# Editing an antibody against a GCN5-like N-acetyltransferase

The target is a GCN5-like N-acetyltransferase from Bacillota: MRGLKGKTEVALSGKIDEADLKEILAEHDLAVRGDVSDYVVLKIDGRLCAAGRLVLSGRNCFHLEVFGVRGELRGRGIGGLLLSEIIKRPWKYCREAEGGGDYKSYRLTTVARGGAAGFYEKHGFRAFSFAALPPPYNTQCDDCPDRETCRPLPMVLEKER

The starting antibody Fv is: VH: EVKLLESGGGLVQPGGSLKLSCAASGFTFSDYNMNWVRQAPGKGLEWIGEILYLSGTINYTPSLKDKFIISRDNAKNTLYLQMIKVRSEDTALYYCVRMEKYVPEFDSWGQGTLVTVSA VL: QAVVTQESALTTSPGETVTLTCRSSTGAIAEYNDPNWVQEKPDHLFTGLIGGASNRVPGVPARFSGSLIGDKAALTITGAQTEDEAIYFCALRIFNQWVFGGGTKLTVL

Predicted starting complex, target first:
């Protein structure tokens, strides 16, 4: 175990998590989108350490809209634990996929920012074109004045169970 | 001008090993994903694997992953392919191929190095 | 095990438009499969033509274009030239590996 100690739990968020979610998202210059209960969270000994928002973006296609680790906890493999669990069972962490369908094969997409592309690559994602992202994500960066500094990179993982 | 030059091919006995090299020039080697592809006599192309520059991740065609080891040395601008316990079916031209990072394109190919596995 | 299928051979004439196709055993080809087209000329001279379904590699003549047509990836040569006589390979990204088709021999008469 690479420096992680304590009981790790990955689950959908609840109302009790709202304050901690707002803190993590604010570190990434984000507000809570939609219902606070739509987030997947990783807790260590009850402390919320990382969060993401996974949406169903098409038939057997999930988009990771938000992903972040508490700033003071970065570099400890926490993001990798959360991302690995999301990749393994995305339907478990996406309320729109409730009822469990037959996900014999599926895709995950995201838009990596800054230096984050290497992290996603380590977990099986690869770069692809913005045009291949599901709407509305295929145009989310079209008019962004920060594009050169953000360096958004659309990424995709294709998985077969 | 982008150049990729494979070397290290030759005659090898079944069960032997061989290490191929690809010398790269004309671009910042450490900024590019690199691939090995082979073509057996009279056959089409077979992707062996890749090494990704951002993470160092190495992916292989699943049936080949125990037969080959891909590595790179960015200080020497060199890509490597270690071949393990070769068989006659490994007789092929072996190509070093560059992949464009923003739009995946097999944009630059070497001339290939011939490996002949003879009993 | 995914199979990528191409026409084995096609014949065209100088000045004609010809379309080569690429099909996947796993289903309809989409942009996330990153269709690539590669040209092989005699003596095993390989040149990348198209990546990402439709993006021309720099330096590739404008007569080469890539697209998705129905369930297939396609390479169209508009105004074929005698120097375009070659073998053309399609490659697709499928489940974290690249899979090449068997190649199409294009004859220009």
């Amino acid at each position: 175990m690479r420096g992680l100690k304590g009981k790790t739990e990955v689950a959908l968020s609840g109302k009790i998590d709202e304050a901690d979610l707002k803190e993590i998202l604010a570190e990434h210059d984000l507000a809570v989108r939609g219902d606070v209960s739509d987030y997947v969270v990783l807790k260590i000994d009850g402390r919320l350490c990382a969060a993401g928002r996974l949406v169903l973006s098409g038939r057997n296609c999930f988009h990771l809209e938000v992903f972040g680790v508490r700033g003071e906890l970065r570099g400890r493999g926490i993001g990798g634990l959360l991302l690995s669990e999301i990749i393994k069972r995305p339907w478990k962490y996406c309320r729109e996929a409730e009822g469990g369908g037959d996900y014999k094969s599926y895709r995950l997409t995201t838009v990596a920012r800054g230096g984050a592309a290497g992290f996603y690559e380590k977990h099986g994602f690869r770069a692809f074109s913005f045009a291949a992202l599901p709407p509305p994500y295929n145009t989310q960066c079209d008019d962004c004045p920060d594009r050169e500094t953000c360096r958004p990179l659309p990424m995709v993982l294709e998985k077969e169970r | 001008e982008v150049k990729l030059l494979e070397s290290g091919g030759g005659l090898v006995q079944p069960g032997g090993s061989l290490k191929l090299s690809c010398a790269a020039s004309g671009f910042t080697f450490s900024d590019y994903n690199m691939n090995w592809v082979r073509q057996a006599p009279g056959k089409g192309l077979e992707w062996i694997g890749e090494i990704l520059y951002l993470s160092g991740t190495i992916n292989y065609t699943p049936s080949l992953k125990d037969k080959f080891i891909i590595s790179r040395d960015n200080a020497k601008n060199t890509l490597y392919l270690q071949m393990i316990k070769v068989r006659s079916e490994d007789t092929a031209l072996y190509y070093c191929v560059r992949m464009e990072k923003y739009v995946p394109e097999f944009d630059s190919w070497g001339q290939g190095t011939l490996v002949t596995v003879s009993a | 095990q995914a199979v990528v299928t191409q026409e084995s051979a096609l014949t065209t004439s100088p000045g004609e438009t010809v379309t080569l196709t690429c099909r996947s055993s796993t289903g309809a080809i989409a942009e996330y499969n990153d269709p690539n087209w590669v040209q092989e000329k005699p003596d095993h001279l390989f040149t990348g033509l198209i990546g990402g379904a439709s993006n021309r590699v720099p330096g590739v003549p404008a007569r080469f274009s890539g697209s998705l047509i129905g369930d297939k990836a396609a390479l169209t040569i508009t105004g074929a030239q005698t120097e375009d006589e070659a073998i053309y390979f399609c490659a697709l990204r499928i489940f974290n590996q690249w899979v090449f088709g068997g190649g199409t021999k294009l004859t220009v008469l």

All structures and binding outcomes here are computed predictions, not measurements. Numbering runs sequentially along each chain, with H: and L: marking the antibody's heavy and light chains and target residues left unprefixed.

## Candidate 1

Does putting serine in place of H:Leu54, arginine in place of H:Ser55 and glutamate in place of L:Tyr32 strengthen, weaken or preserve binding?

It greatly weakens predicted binding. In the parent sequence, both heavy-chain residues meet Glu121 on a target helix, while L:Tyr32 hydrogen-bonds to Arg107 and lies against Phe128 and Glu158. The candidate cannot be placed reliably, so its contacts are unknown.

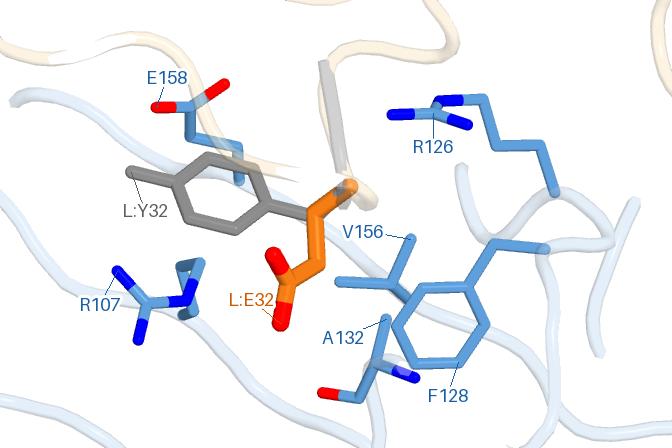
Glutamate in place of L:Tyr32, overlaid on the parent pose near Arg107 and Glu158, with the old side chain gray, the new orange and target residues blue. Dashes in these pictures mark polar contacts in a single prediction; the text goes by what most predictions agree on, which may be fewer bonds.

## Candidate 2

What are lysine in place of H:Leu54, phenylalanine in place of H:Thr57 and threonine in place of L:Asp34 likely to do?

Sharply diminish binding, the model predicts. No dependable pose emerges. H:Thr57 only grazes the helix, but L:Asp34 makes a salt bridge with Arg126 that threonine cannot form.

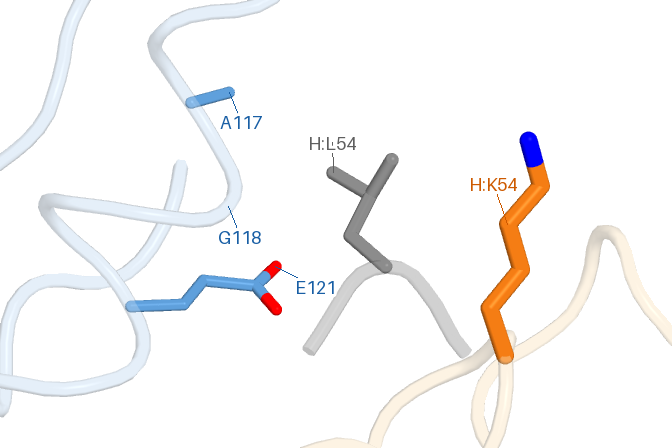
Lysine in place of H:Leu54, overlaid on the parent pose near Glu121.

## Candidate 3

Take histidine in place of H:Leu54, aspartate in place of H:Lys101, methionine in place of H:Tyr102 and glutamate in place of L:Arg93: stronger, weaker or no change?

Much weaker, as modelled. L:Arg93 rests against the similarly charged Arg126, so reversing its charge looks attractive. Without a trustworthy pose, though, the loss goes unexplained.

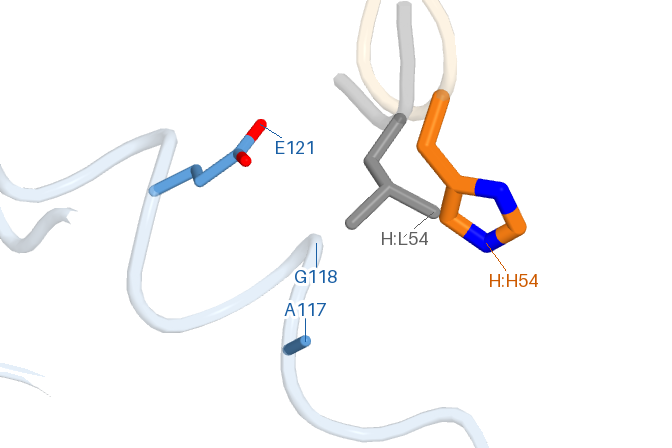
Histidine in place of H:Leu54, overlaid on the parent pose near Glu121.

## Candidate 4

Would you agree or disagree that lysine in place of H:Leu54, tryptophan in place of H:Lys101 and methionine in place of L:Tyr32 improve binding?

Disagree; predicted binding is far worse. Lysine could in principle pair with Glu121, while methionine lacks tyrosine's ring and hydroxyl, but the complex is too uncertain to show either effect.

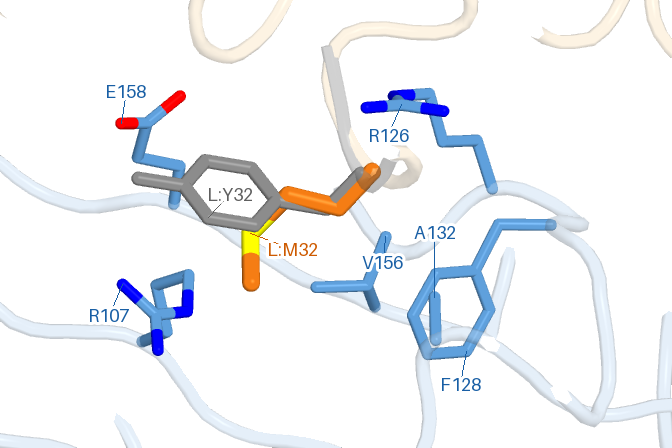
Methionine in place of L:Tyr32, overlaid on the parent pose near Arg107 and Phe128.

## Candidate 5

With phenylalanine in place of H:Leu54, proline in place of H:Lys101 and arginine in place of H:Tyr102, is binding tighter, looser or the same?

Tighter, by prediction, and this becomes the parent sequence. Where leucine meets only Glu121, H:Phe54 in CDR-H2 also reaches Ala117 and Leu153. In CDR-H3, H:Pro101 brushes Ala127 as lysine does, and H:Arg102 settles against Leu153 despite nearby Arg151. Covering more nonpolar surface plausibly helps, though no edit is isolated.

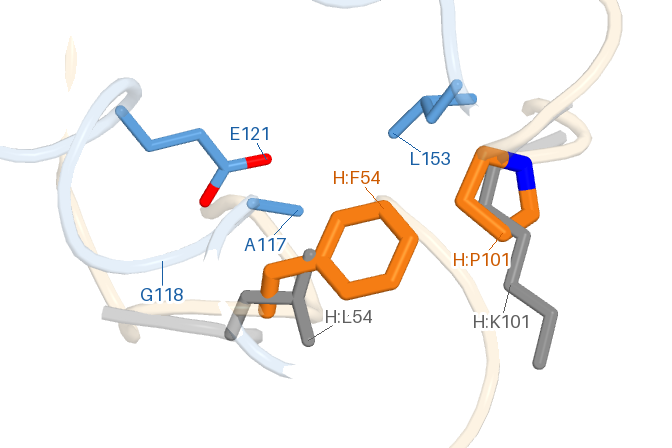
Phenylalanine in place of H:Leu54 and proline in place of H:Lys101, with Ala117, Glu121 and Leu153.

## Candidate 6

Is binding better, worse or the same with tryptophan in place of H:Phe54, histidine in place of H:Pro104 and glutamate in place of L:Asp34?

Far worse, as computed. Tryptophan hydrogen-bonds to Glu121 but leaves Ala117, and neighbors H:Leu52 and H:Ser55 lose helix contacts, perhaps displaced by the larger ring. Histidine adds contact with Ala127, and glutamate keeps the Arg126 salt bridge.

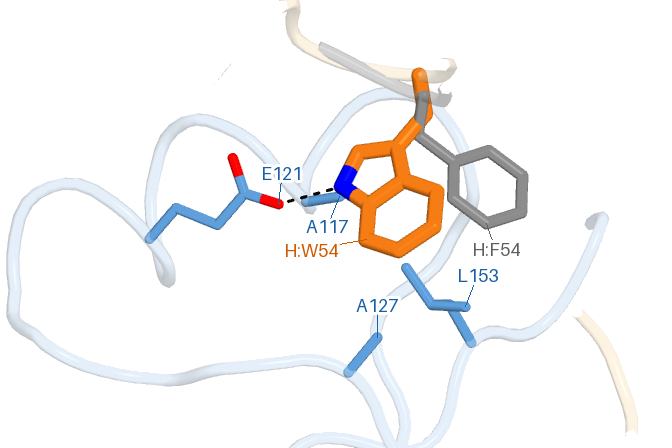
Tryptophan in place of H:Phe54 near Glu121 and Leu153, with the parent overlaid on the new pose.

## Candidate 7

Do alanine in place of H:Tyr53, threonine in place of H:Ile58 and aspartate in place of L:Glu31 strengthen, weaken or preserve binding?

They strengthen predicted binding, and all carry forward. Neither heavy-chain position grips the target before or after, but H:Phe54 gains a backbone hydrogen bond to Glu121, suggesting the loop sits better. The shorter L:Asp31 keeps Ala132 and releases Ala131.

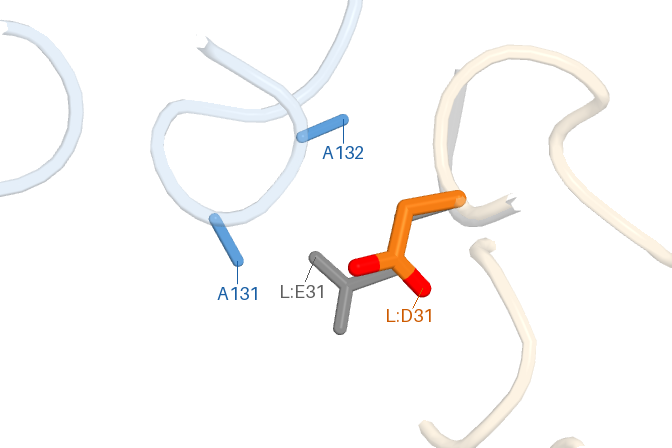
Aspartate in place of L:Glu31, with Ala131 and Ala132.

## Candidate 8

What should we expect from tyrosine in place of H:Arg102, glutamate in place of L:Asp31, phenylalanine in place of L:Tyr32 and alanine in place of L:Pro35?

A large predicted loss. Phenylalanine drops the hydrogen bond to Arg107 while adding contact with Glu158. H:102 and L:31 keep their partners, and L:35 has none, so the contacts hardly explain the size of the loss.

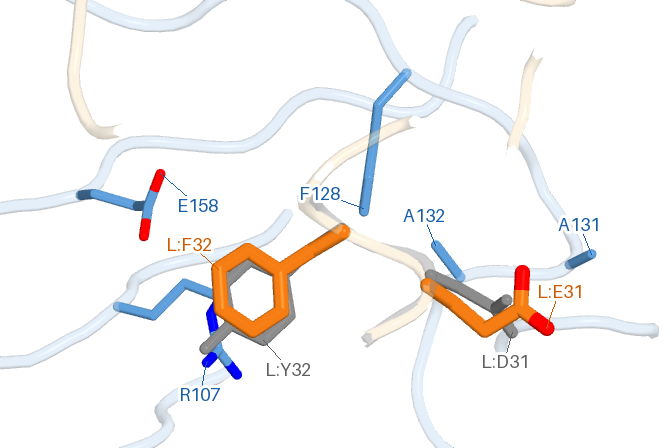
Phenylalanine in place of L:Tyr32 and glutamate in place of L:Asp31, with Arg107 and Ala132.

## Candidate 9

How would you sort leucine in place of H:Phe54, alanine in place of H:Gly56 and methionine in place of L:Asp34: stronger, weaker or no change?

Weaker, as modelled. Leucine gives up Ala117 and Leu153, which supports a role for the ring. However, H:Ala56 also loses a faint touch on Glu121, and methionine removes a salt bridge to Arg126, though H:Glu50 forms another.

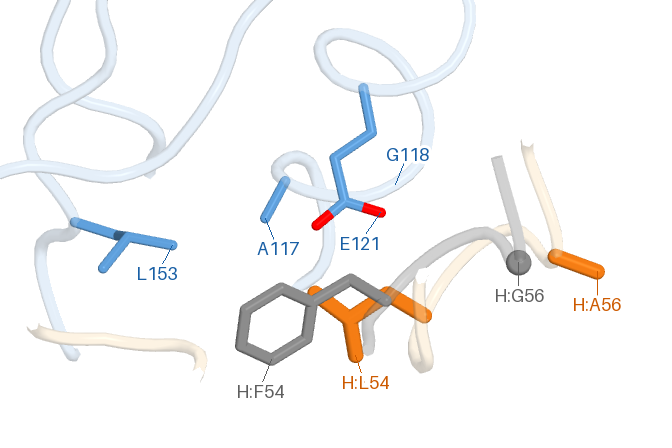
Leucine in place of H:Phe54 and alanine in place of H:Gly56, with Ala117, Glu121 and Leu153.

## Candidate 10

Would you agree or disagree that threonine in place of H:Leu52, aspartate in place of H:Ser55, isoleucine in place of H:Pro101 and histidine in place of L:Tyr32 improve binding?

Disagree; the prediction is far worse. Aspartate loses serine's side-chain hydrogen bond to Glu121 and may repel that acid, while histidine lets go of Phe128. Threonine's new hydrogen bond to Glu121 and isoleucine's contact with Leu153 apparently cannot compensate.

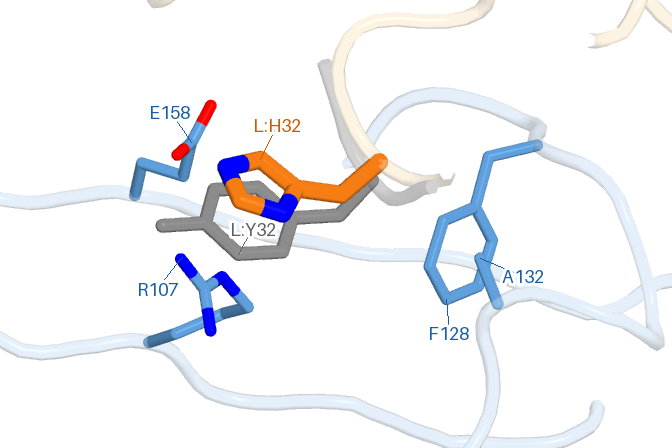
Histidine in place of L:Tyr32, with Arg107 and Phe128.

## Candidate 11

What's the verdict on arginine in place of H:Ser55, isoleucine in place of H:Thr57, glutamine in place of L:Asp34 and glutamate in place of L:Phe95?

Much looser predicted binding, with no reliable pose. In the parent sequence, L:Phe95 of CDR-L3 lies along the strand carrying Glu158 and Glu160, where another acid is probably unwelcome.

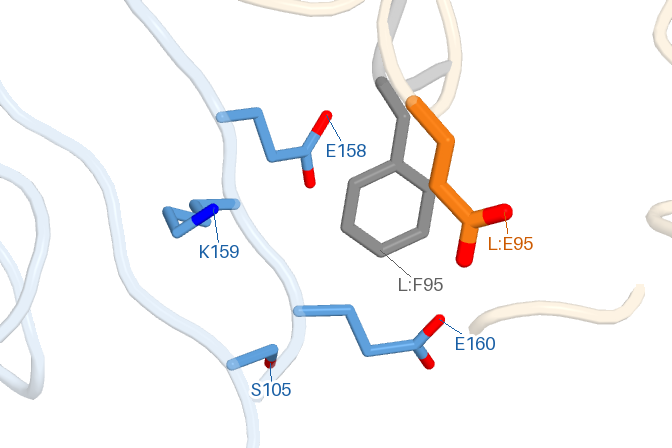
Glutamate in place of L:Phe95, overlaid on the parent pose near Glu158 and Glu160.

## Candidate 12

Is binding better, worse or the same with alanine in place of H:Pro101, isoleucine in place of L:Tyr32 and glutamine in place of L:Arg93?

Far worse, as computed, even though glutamine trades like-charge proximity to Arg126 for a hydrogen bond. Isoleucine loses Phe128 and the Arg107 hydrogen bond while reaching Val156 and Glu158. Alanine still skims Ala127. No cause stands out.

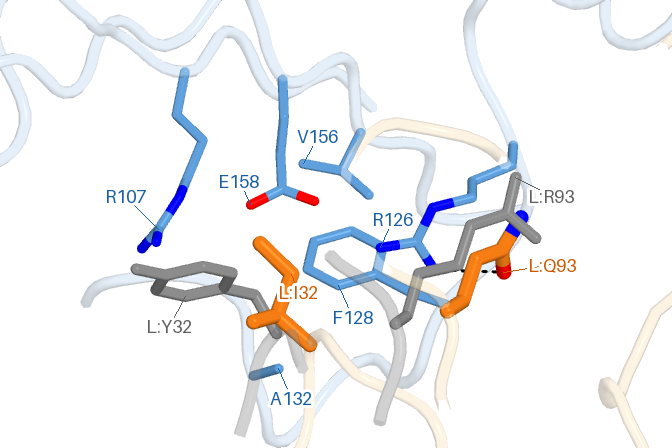
Isoleucine in place of L:Tyr32 and glutamine in place of L:Arg93, with Arg107 and Arg126.

## Candidate 13

Do threonine in place of H:Asn33, aspartate in place of H:Glu100, isoleucine in place of L:Tyr32 and alanine in place of L:Asp34 strengthen, weaken or preserve binding?

They strengthen predicted binding and join the parent sequence. In CDR-L1, isoleucine rests against Arg107 and Glu158 without tyrosine's hydrogen bonds, and alanine abandons the Arg126 salt bridge. L:Phe95 switches its backbone hydrogen bond from Glu158 to Arg126, while both heavy-chain positions stay off the target. These contacts leave the gain unclear, but L:Ile32 also appears in candidate 12, so the accompanying edits matter.

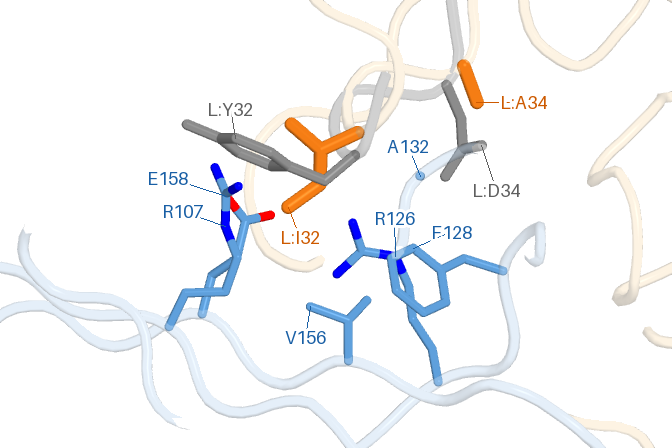
Isoleucine in place of L:Tyr32 and alanine in place of L:Asp34, with Arg107, Arg126 and Glu158.

## Candidate 14

What are histidine in place of H:Arg102, phenylalanine in place of L:Ile32 and glutamine in place of L:Phe95 likely to do?

Greatly diminish predicted binding. The first two keep their packing partners. Glutamine hydrogen-bonds to Glu160 but loses Glu158 and the backbone bond to Arg126, suggesting a broad ring serves better here.

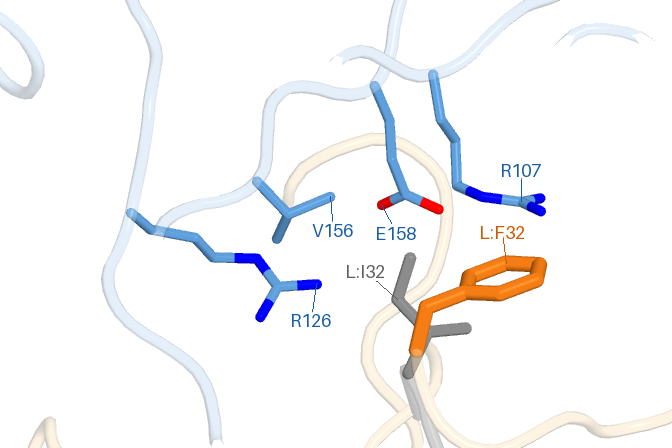
Phenylalanine in place of L:Ile32, with Arg107 and Glu158.

## Candidate 15

Take asparagine in place of H:Phe54, valine in place of H:Thr57, tyrosine in place of L:Arg93 and aspartate in place of L:Phe95: stronger, weaker or no change?

Much weaker, as modelled. Asparagine adds a hydrogen bond to Glu121 but loses Leu153, and aspartate swaps strand packing for a like charge beside Glu160. Valine leans on Lys122, and tyrosine stays against Arg126. Losing both phenylalanines is a plausible cause.

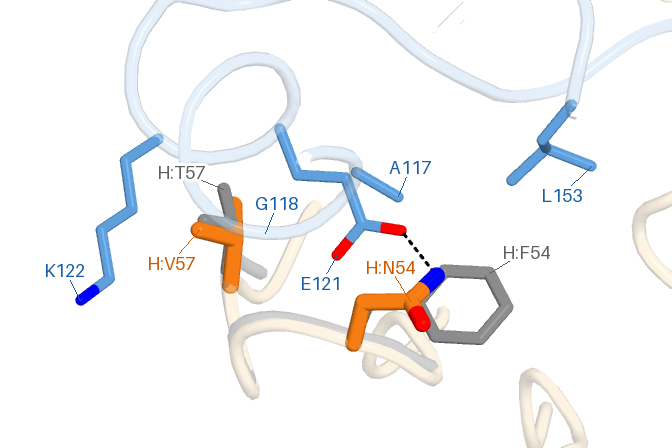
Asparagine in place of H:Phe54 and valine in place of H:Thr57, with Glu121, Lys122 and Leu153.

## What this target wants

The best design is candidate 13, which also carries the edits of candidates 5 and 7. Its interface is confidently modelled, and it is predicted to bind far better than the start.

Its sequence is: VH: EVKLLESGGGLVQPGGSLKLSCAASGFTFSDYTMNWVRQAPGKGLEWIGEILAFSGTTNYTPSLKDKFIISRDNAKNTLYLQMIKVRSEDTALYYCVRMDPRVPEFDSWGQGTLVTVSA VL: QAVVTQESALTTSPGETVTLTCRSSTGAIADINAPNWVQEKPDHLFTGLIGGASNRVPGVPARFSGSLIGDKAALTITGAQTEDEAIYFCALRIFNQWVFGGGTKLTVL

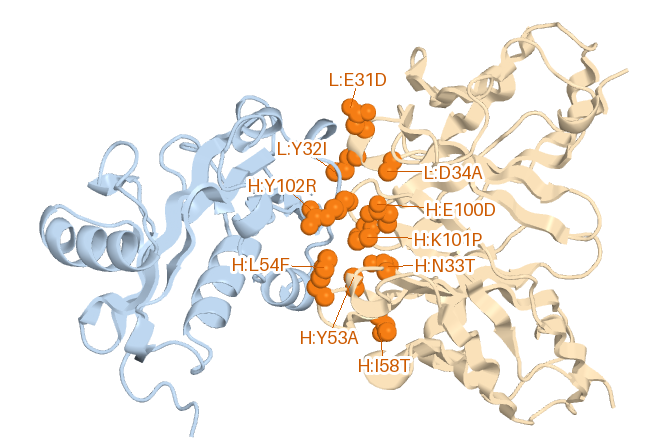
The final complex, with the target pale blue, the binder pale orange and side chains that differ from the start as orange spheres.

Because every candidate combines edits, each positional preference is an inference. At the helix around Glu121, the predictions favor nonpolar H:Leu52, small hydrogen-bonding H:Ser55 and a phenylalanine at H:54 spanning Ala117 and Leu153. H:Arg102 also covers Leu153.

In the light chain, they favor aromatic L:Phe95 over Glu158 and Glu160, nonpolar L:Ile32 against Arg107 together with small L:Ala34, and short L:Asp31 beside Ala132. L:Arg93 stays against Arg126 despite their shared charge, and the L:34 salt bridge appears dispensable.

The predictions disfavor candidates with polar or bulkier residues at H:54, charges at H:55, or polar and acidic residues at L:95. Overall, they tend to reward well-fitted packing more than an extra hydrogen bond or an apparent charge match.